# Exploring antibody substitutions against a cyclophilin-like protein

The target is a cyclophilin-like domain-containing protein from Candidatus Lokiarchaeota, or possibly one domain of it. The site considered here is mostly loops, with some helix and strand residues.

Target sequence: MLEVIKIKRVNFDISLPIKGMQKGKKYKVELNDDATFLEALAMVDKQELENPQGSLFPINEGYIHNYLQLFVNLEDNYIYDDVGIYAYGPDENGLMRKFNPIRDNVEFNVYPDSVIQLQPDVGC

Starting antibody Fv: VH: QVQLVQSGAEVKKPGASVKVSCKASGYTFKSYWMHWVRQAPGQGLEWMGWIFVKNGITNYAQKVQGRVTMTADTSTSTAYMDLRSLRSDDTAVYYCARLSVKRNGYVWGQGTTVTVSS VL: DIVMTQTPLSLSVTPGQPASISCKSSQSLVDLTGANRLYWYLQKPGQPPQLLIYEKSKRYSGVPDRFSGSGSGTDFTLKISRVEAEDVGIYYCMQKLLGIYTFGQGTKVEIK

Backbone model:
Amino acid sequence: MLEVIKIKRVNFDISLPIKGMQKGKKYKVELNDDATFLEALAMVDKQELENPQGSLFPINEGYIHNYLQLFVNLEDNYIYDDVGIYAYGPDENGLMRKFNPIRDNVEFNVYPDSVIQLQPDVGC
Amino acid sequence: QVQLVQSGAEVKKPGASVKVSCKASGYTFKSYWMHWVRQAPGQGLEWMGWIFVKNGITNYAQKVQGRVTMTADTSTSTAYMDLRSLRSDDTAVYYCARLSVKRNGYVWGQGTTVTVSS
Amino acid sequence: DIVMTQTPLSLSVTPGQPASISCKSSQSLVDLTGANRLYWYLQKPGQPPQLLIYEKSKRYSGVPDRFSGSGSGTDFTLKISRVEAEDVGIYYCMQKLLGIYTFGQGTKVEIK
Repeated sequence: MLEVIKIKRVNFDISLPIKGMQKGKKYKVELNDDATFLEALAMVDKQELENPQGSLFPINEGYIHNYLQLFVNLEDNYIYDDVGIYAYGPDENGLMRKFNPIRDNVEFNVYPDSVIQLQPDVGC
Repeated sequence: QVQLVQSGAEVKKPGASVKVSCKASGYTFKSYWMHWVRQAPGQGLEWMGWIFVKNGITNYAQKVQGRVTMTADTSTSTAYMDLRSLRSDDTAVYYCARLSVKRNGYVWGQGTTVTVSS
Repeated sequence: DIVMTQTPLSLSVTPGQPASISCKSSQSLVDLTGANRLYWYLQKPGQPPQLLIYEKSKRYSGVPDRFSGSGSGTDFTLKISRVEAEDVGIYYCMQKLLGIYTFGQGTKVEIK
């Protein structure tokens, strides 16, 4: 008997200041239904490494230069204070709602068809 | 509390290898990076590399690239640093460290003295 | 290659007087989020380093407020407003831009 593998899709909308201009790139990642934010962002990095055309930042030789290291303190598994994160997606009734990401634990659940926006926190 | 306990001192000849162990306790070992830093006698700190235990990804300082291998065993919560082709200027105290800044998890091992002499 | 240069390499201070240590990087340490990933450590004799300042200016838990970090880009400063006997040791700056960690040479602080 085949085990049913549940797959969810999550969208990322990432913006960075490149040469004085805000530049953005959108990602769509497919994940196991139980995947967390950390796993979802890791999948975005995998897609960038496999297809670096149009990348928002350079991949440096001999270094891991990716969204995980830019947005997440991996030593303590939190989203850096200088990073803005916003999440939106459909609830159980299909109504689009804002979700509050858990900044001090990057292994929080990400909902099917949600959009996670990541950008530098520009302040006031 | 979070502890890092390292293996004992080693005396090696040039050309040999050394493998230093670092046993972790008091936290979820696989969820955090482990760093290795050395300090030669009378010298400053020199970062050697890190390992992200969860996925085994490593990054090494250029000076030791090609001679070092960092590994981890999640079943024993132990990190390892294997340095090959030893030279006399590898004589140092070797530390494992967890460099957490926001949680009670900033800790260094007690250090392992490695002496390389002919 | 990011080079971290500390000045001075040695400093003798009268107790109760201020001290200042400079750290310069060979390139900007501002990442694409606008943060400076710069750290200050103190290593007392026979001990592993202890963290003082993370992310340029944030004091680690338990660090006295006489320690402060400042600067931006390539130029960073650790200040001790009133040096005490317990502050002796070797001070290091460290950066972690691009997942590579680099220490400065160290600044030895002694009491006069």

HC and LC mark the antibody's heavy and light chains, each numbered sequentially as shown. All structures and outcomes here are computed, and none has been checked by experiment.

## Trial 1: HC S31D and K102R

With HC S31D in CDR-H1 and HC K102R in CDR-H3, the antibody is predicted to bind worse than the starting design. Neither version has a reliable placement on the target, so contacts cannot explain the difference.

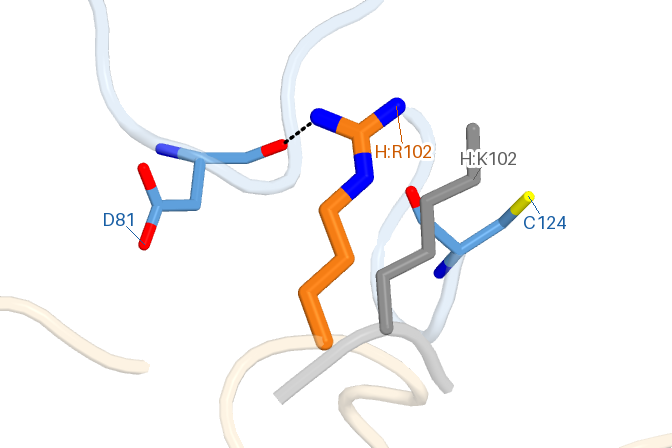
HC K102R near target Asp81 and Cys124, with the old binder overlaid on the new pose, the old side chain gray, the new one orange and target residues blue. Only one of the repeated predictions is pictured each time, with dashes for its possible hydrogen bonds; the discussion ignores those that don't recur across predictions.

## Trial 2: LC A35N

LC A35N, which replaces a methyl side chain with a polar amide in CDR-L1, is disfavored by the calculation. The binding mode remains uncertain, and alanine stays.

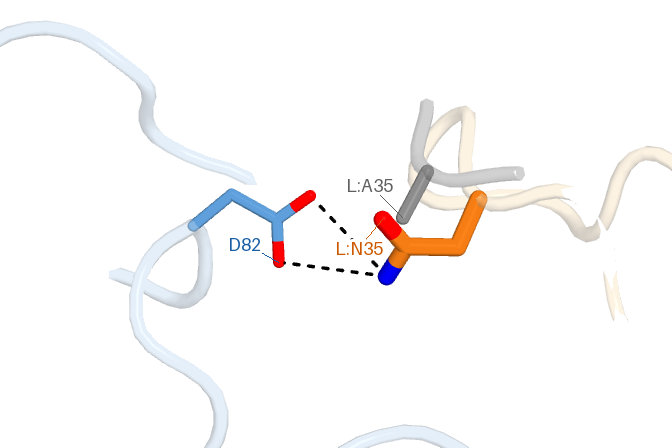
LC A35N with target Asp82.

## Trial 3: LC K96E

LC K96E turns a positive charge negative in CDR-L3, and predicted binding is reduced. Without a dependable pose, the loss cannot be traced to a particular partner.

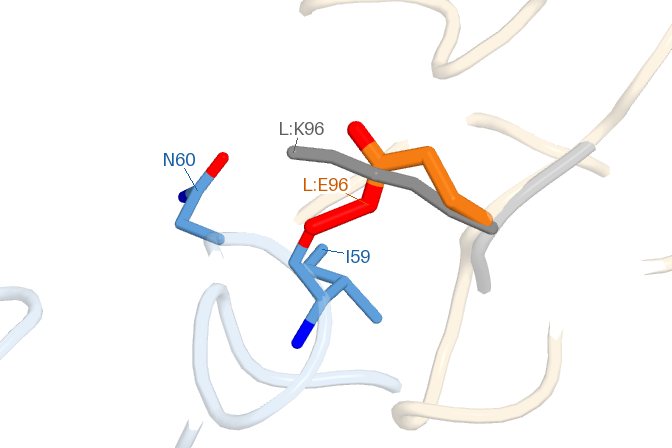
LC K96E overlaid in the new pose, with target Ile59 and Asn60.

## Trial 4: HC I57F

The HC I57F variant is expected to be a weaker binder than the start. An aromatic ring replaces a branched aliphatic side chain in CDR-H2, but what either touches is unclear.

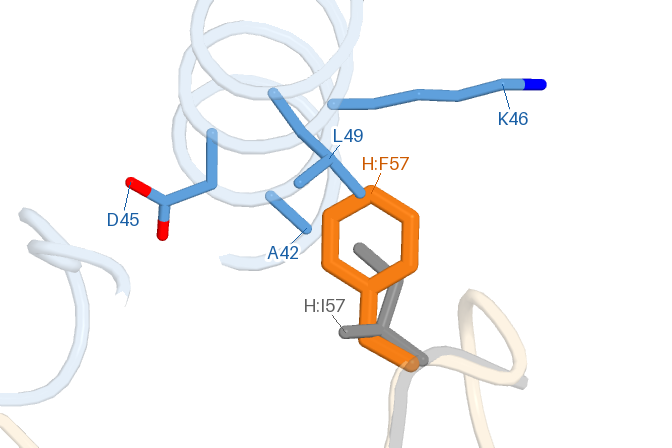
HC I57F overlaid in the new pose, with target Ala42, Asp45, Lys46 and Leu49.

## Trial 5: HC R103I and LC L98I

Pairing HC R103I with LC L98I reduces predicted binding. One removes a charge from CDR-H3 and the other reshapes a hydrophobic side chain in CDR-L3. Their effects cannot be separated, and the pose is unresolved.

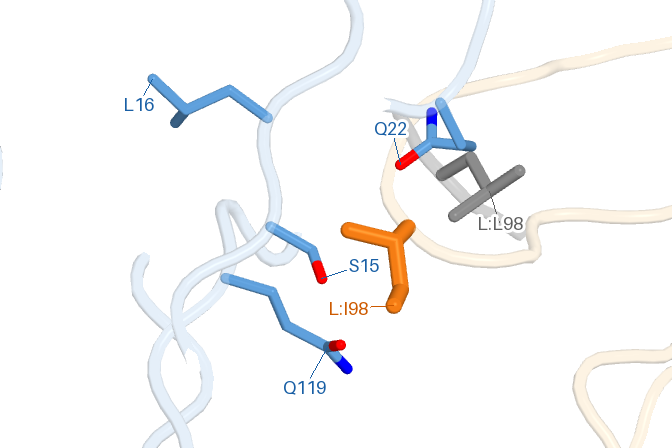
LC L98I overlaid in the new pose, with target Ser15, Leu16, Gln22 and Gln119.

## Trial 6: HC S100N

HC S100N exchanges a small hydroxyl for a bulkier amide in CDR-H3, and the calculation disfavors it. The model is too uncertain to show why.

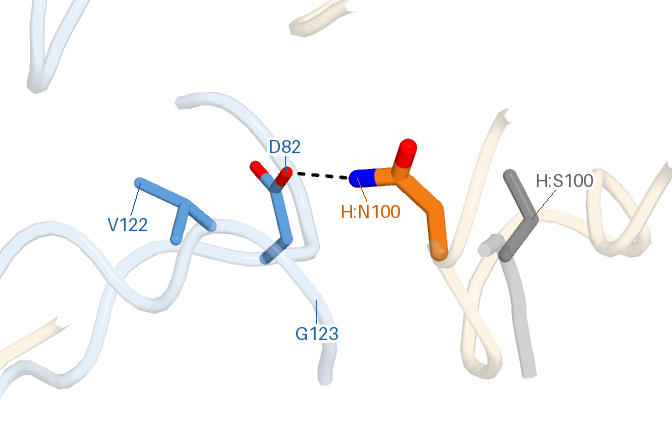
HC S100N overlaid in the new pose, with target Asp82, Val122 and Gly123.

## Trial 7: HC N59H and LC A35T

Together, HC N59H and LC A35T give a design predicted to bind worse. They add an imidazole ring to CDR-H2 and a branched, hydroxyl-bearing side chain to CDR-L1, neither with trustworthy contacts.

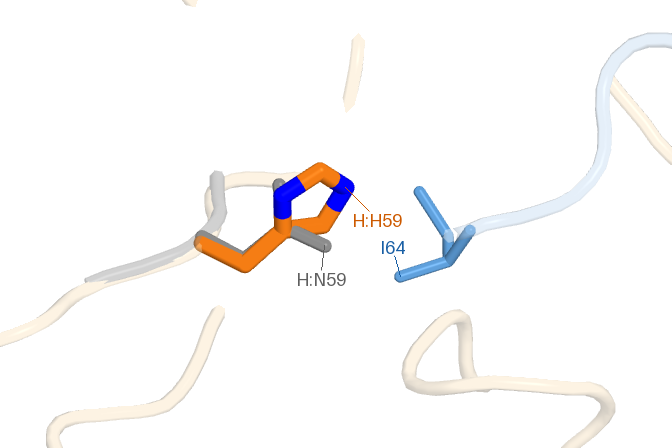
HC N59H overlaid in the new pose, with target Ile64.

## Trial 8: HC R98G

With HC R98G, predicted binding is reduced. Glycine at the base of CDR-H3 may loosen the loop, although no reliable complex supports that inference.

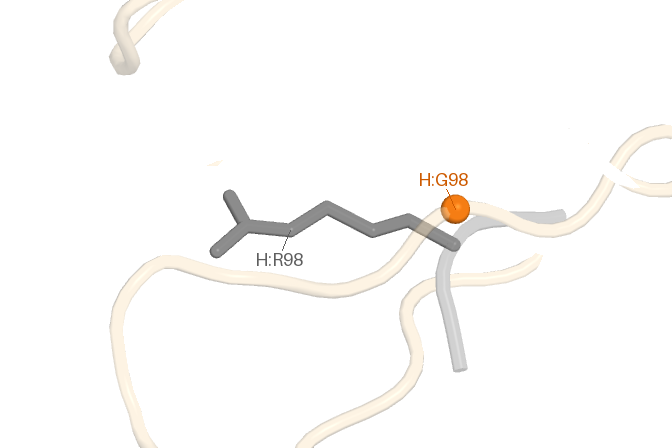
HC R98G overlaid in the new pose, with no target residue close enough to draw.

## Trial 9: HC S31D and S100H

The combination of HC S31D and HC S100H is disfavored by the calculation. CDR-H1 gains an acid and CDR-H3 a ring, but their partners are uncertain. The start remains the best design so far.

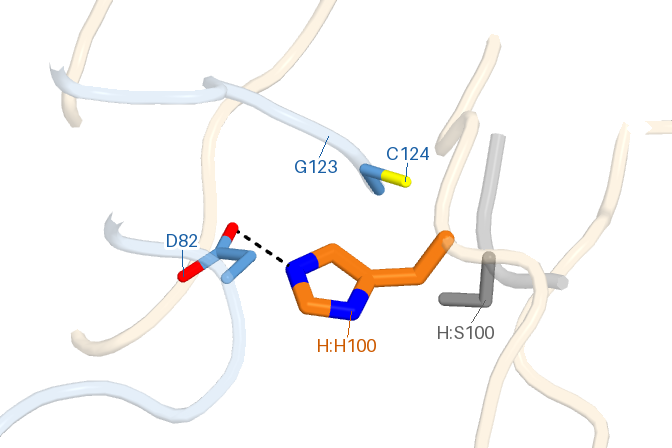
HC S100H overlaid in the new pose, with target Asp82, Gly123 and Cys124.

## Trial 10: LC D31T

LC D31T in CDR-L1 improves predicted binding and is carried forward. The antibody now adopts a credible pose, in which LC Thr31 only grazes target Leu70 and Asp82.

Such light contact hardly explains the gain. A plausible inference is that removing a negative charge lets the loop approach the acidic surface around target Asp82. What a substitution takes away can matter as much as what it adds.

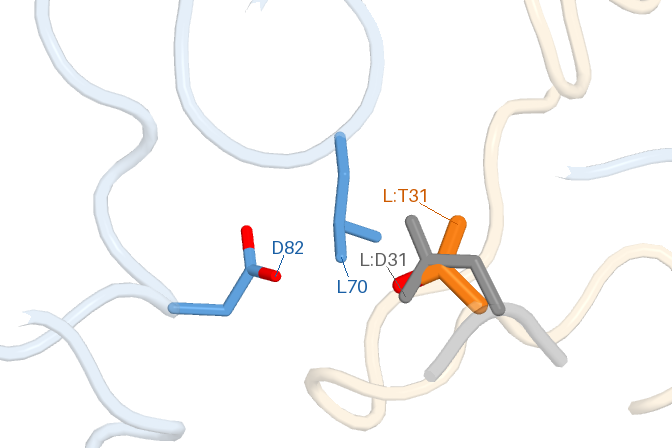
LC D31T with target Leu70 and Asp82.

## Trial 11: LC T33V and A35N

With LC T33V and LC A35N added to CDR-L1, the modelled interface improves, and both are kept. LC Thr33 lies against target Leu70, Phe71, Asp82, Val83 and Pro120 and hydrogen-bonds to that aspartate. Valine, similar in shape, loses the bond but keeps these largely hydrophobic neighbors, which may suit it better. LC Asn35 retains alanine's contact with target Asp82 and also reaches Tyr80.

Elsewhere, hydrogen bonds form from HC Lys102 to the target Asp76 backbone, from LC Arg37 to the target Gln69 backbone, and between LC Glu55 and target Tyr78. HC Ser31, Tyr32 and Phe52 lose contacts with target Asn77, Asp76 and Leu38, respectively. Neither substitution can take sole credit, since the earlier test of LC A35N alone uses a different background.

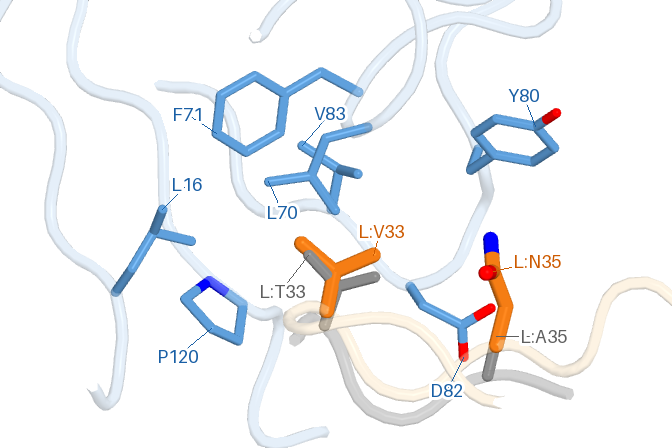
LC T33V and A35N with target Leu16, Leu70, Phe71, Tyr80, Asp82, Val83 and Pro120.

## Trial 12: LC V33H

The LC V33H variant is expected to be a far weaker binder than the best design so far. Histidine gains a hydrogen bond to the target Leu70 backbone but loses valine's contact with target Pro120, and the pose shifts.

HC Lys54 gains a salt bridge to target Glu107 and HC Lys102 rearranges its contacts, while HC Val101 leaves target Tyr78 and LC Asn35 leaves target Asp82. The larger, more polar ring probably fits this hydrophobic patch poorly, at a cost the new bonds do not repay. Valine stays.

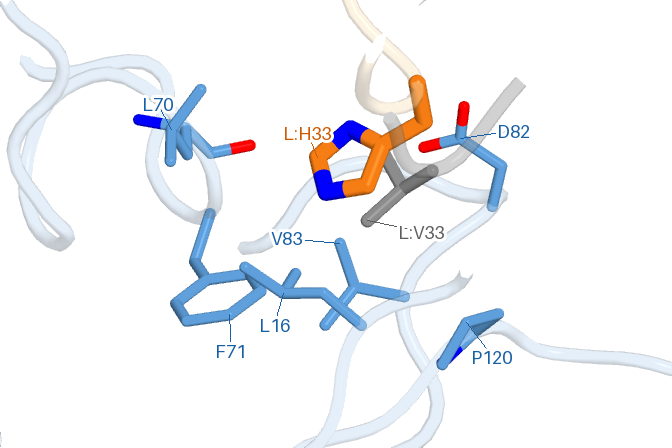
LC V33H with target Leu16, Leu70, Phe71, Asp82, Val83 and Pro120.

## Trial 13: HC K102R

HC K102R leaves predicted binding essentially unchanged. Lysine rests against target Asp76 and hydrogen-bonds to its backbone, whereas arginine contacts target Tyr78 and forms a salt bridge with Asp104. The exchange appears even, and lysine is retained.

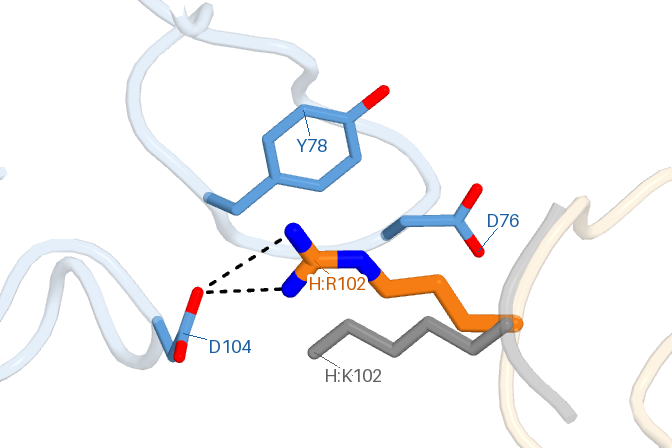
HC K102R with target Asp76, Tyr78 and Asp104.

## Trial 14: LC L98I

With LC L98I in CDR-L3, the antibody is predicted to bind better and becomes the best design so far. Both leucine and isoleucine sit against target Tyr63, so the contacts do not explain the gain. Branching nearer the backbone may fit the ring better or steady the loop.

The same substitution belongs to a disfavored pair in trial 5, showing why an edit can deserve a separate test on a changed background.

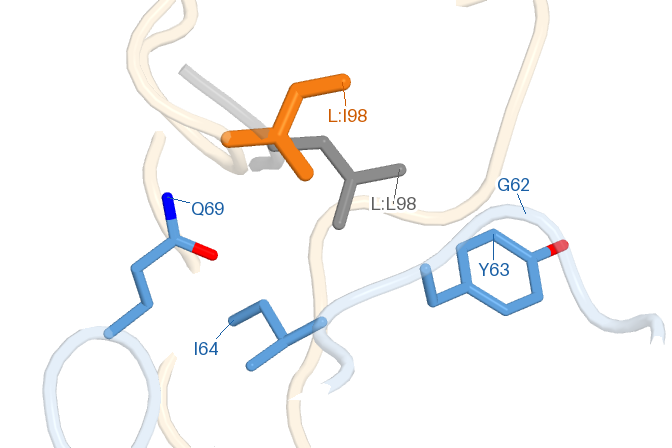
LC L98I with target Gly62, Tyr63, Ile64 and Gln69.

## Trial 15: HC K102R

When HC K102R is repeated with LC Ile98 present, predicted binding stays about the same. Here both lysine and arginine touch target Asp76 and hydrogen-bond to the backbones of target Asp76 and Asp104. Either long, positive side chain seems adequate, and lysine remains.

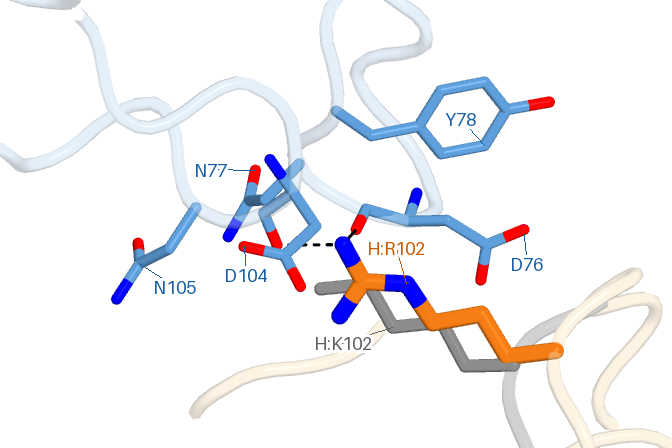
HC K102R with target Asp76, Asn77, Tyr78, Asp104 and Asn105.

## The resulting design

The best design overall carries LC D31T, T33V, A35N and L98I, with the HC unchanged. It is predicted to bind far better than the start, although confidence in its modelled interface is only moderate.

Final sequence: VH: QVQLVQSGAEVKKPGASVKVSCKASGYTFKSYWMHWVRQAPGQGLEWMGWIFVKNGITNYAQKVQGRVTMTADTSTSTAYMDLRSLRSDDTAVYYCARLSVKRNGYVWGQGTTVTVSS VL: DIVMTQTPLSLSVTPGQPASISCKSSQSLVTLVGNNRLYWYLQKPGQPPQLLIYEKSKRYSGVPDRFSGSGSGTDFTLKISRVEAEDVGIYYCMQKLIGIYTFGQGTKVEIK

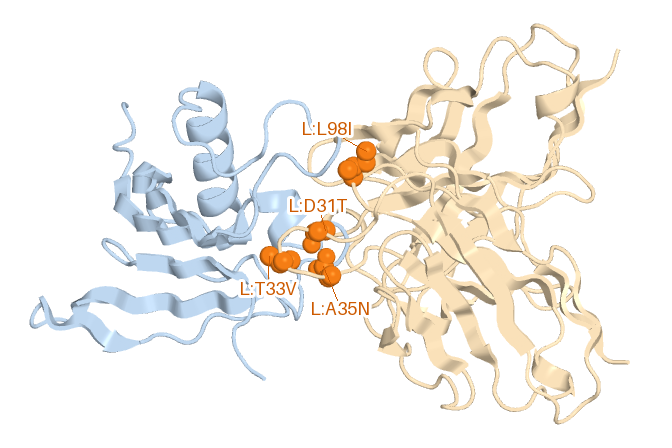
The final complex, with the target pale blue, the binder pale orange and side chains that differ from the start as orange spheres.

## What this target wants from a binder

The predictions favor a CDR-L1 that meets the target's hydrophobic surface with uncharged side chains. LC Thr31 ends up against target Ile64, LC Leu32 covers target Leu16, Ile18, Phe57 and Leu70, and compact LC Val33 fits beside target Phe71, Val83 and Pro120. LC Asn35 meets target Tyr80 and Asp82, while hydrophobic LC Leu97 and Ile98 in CDR-L3 contact target Tyr63.

The target's acidic loop takes hydrogen-bond donors and positive charges. Target Glu75 pairs with HC His35, LC Lys96 and LC Tyr101, target Asp76 with HC residues 100 to 102, and target Asp81 with LC Lys58. LC Arg37 and Glu55 hydrogen-bond to target Tyr80 and Tyr78, respectively. Most of these roles rest on the model alone, though HC 102 accepts lysine or arginine about equally.

The predictions argue against aspartate at LC 31 and especially histidine at LC 33. More tentatively, because those trials lack a reliable pose, they also disfavor reversing the charge at LC 96 or enlarging HC Ser100.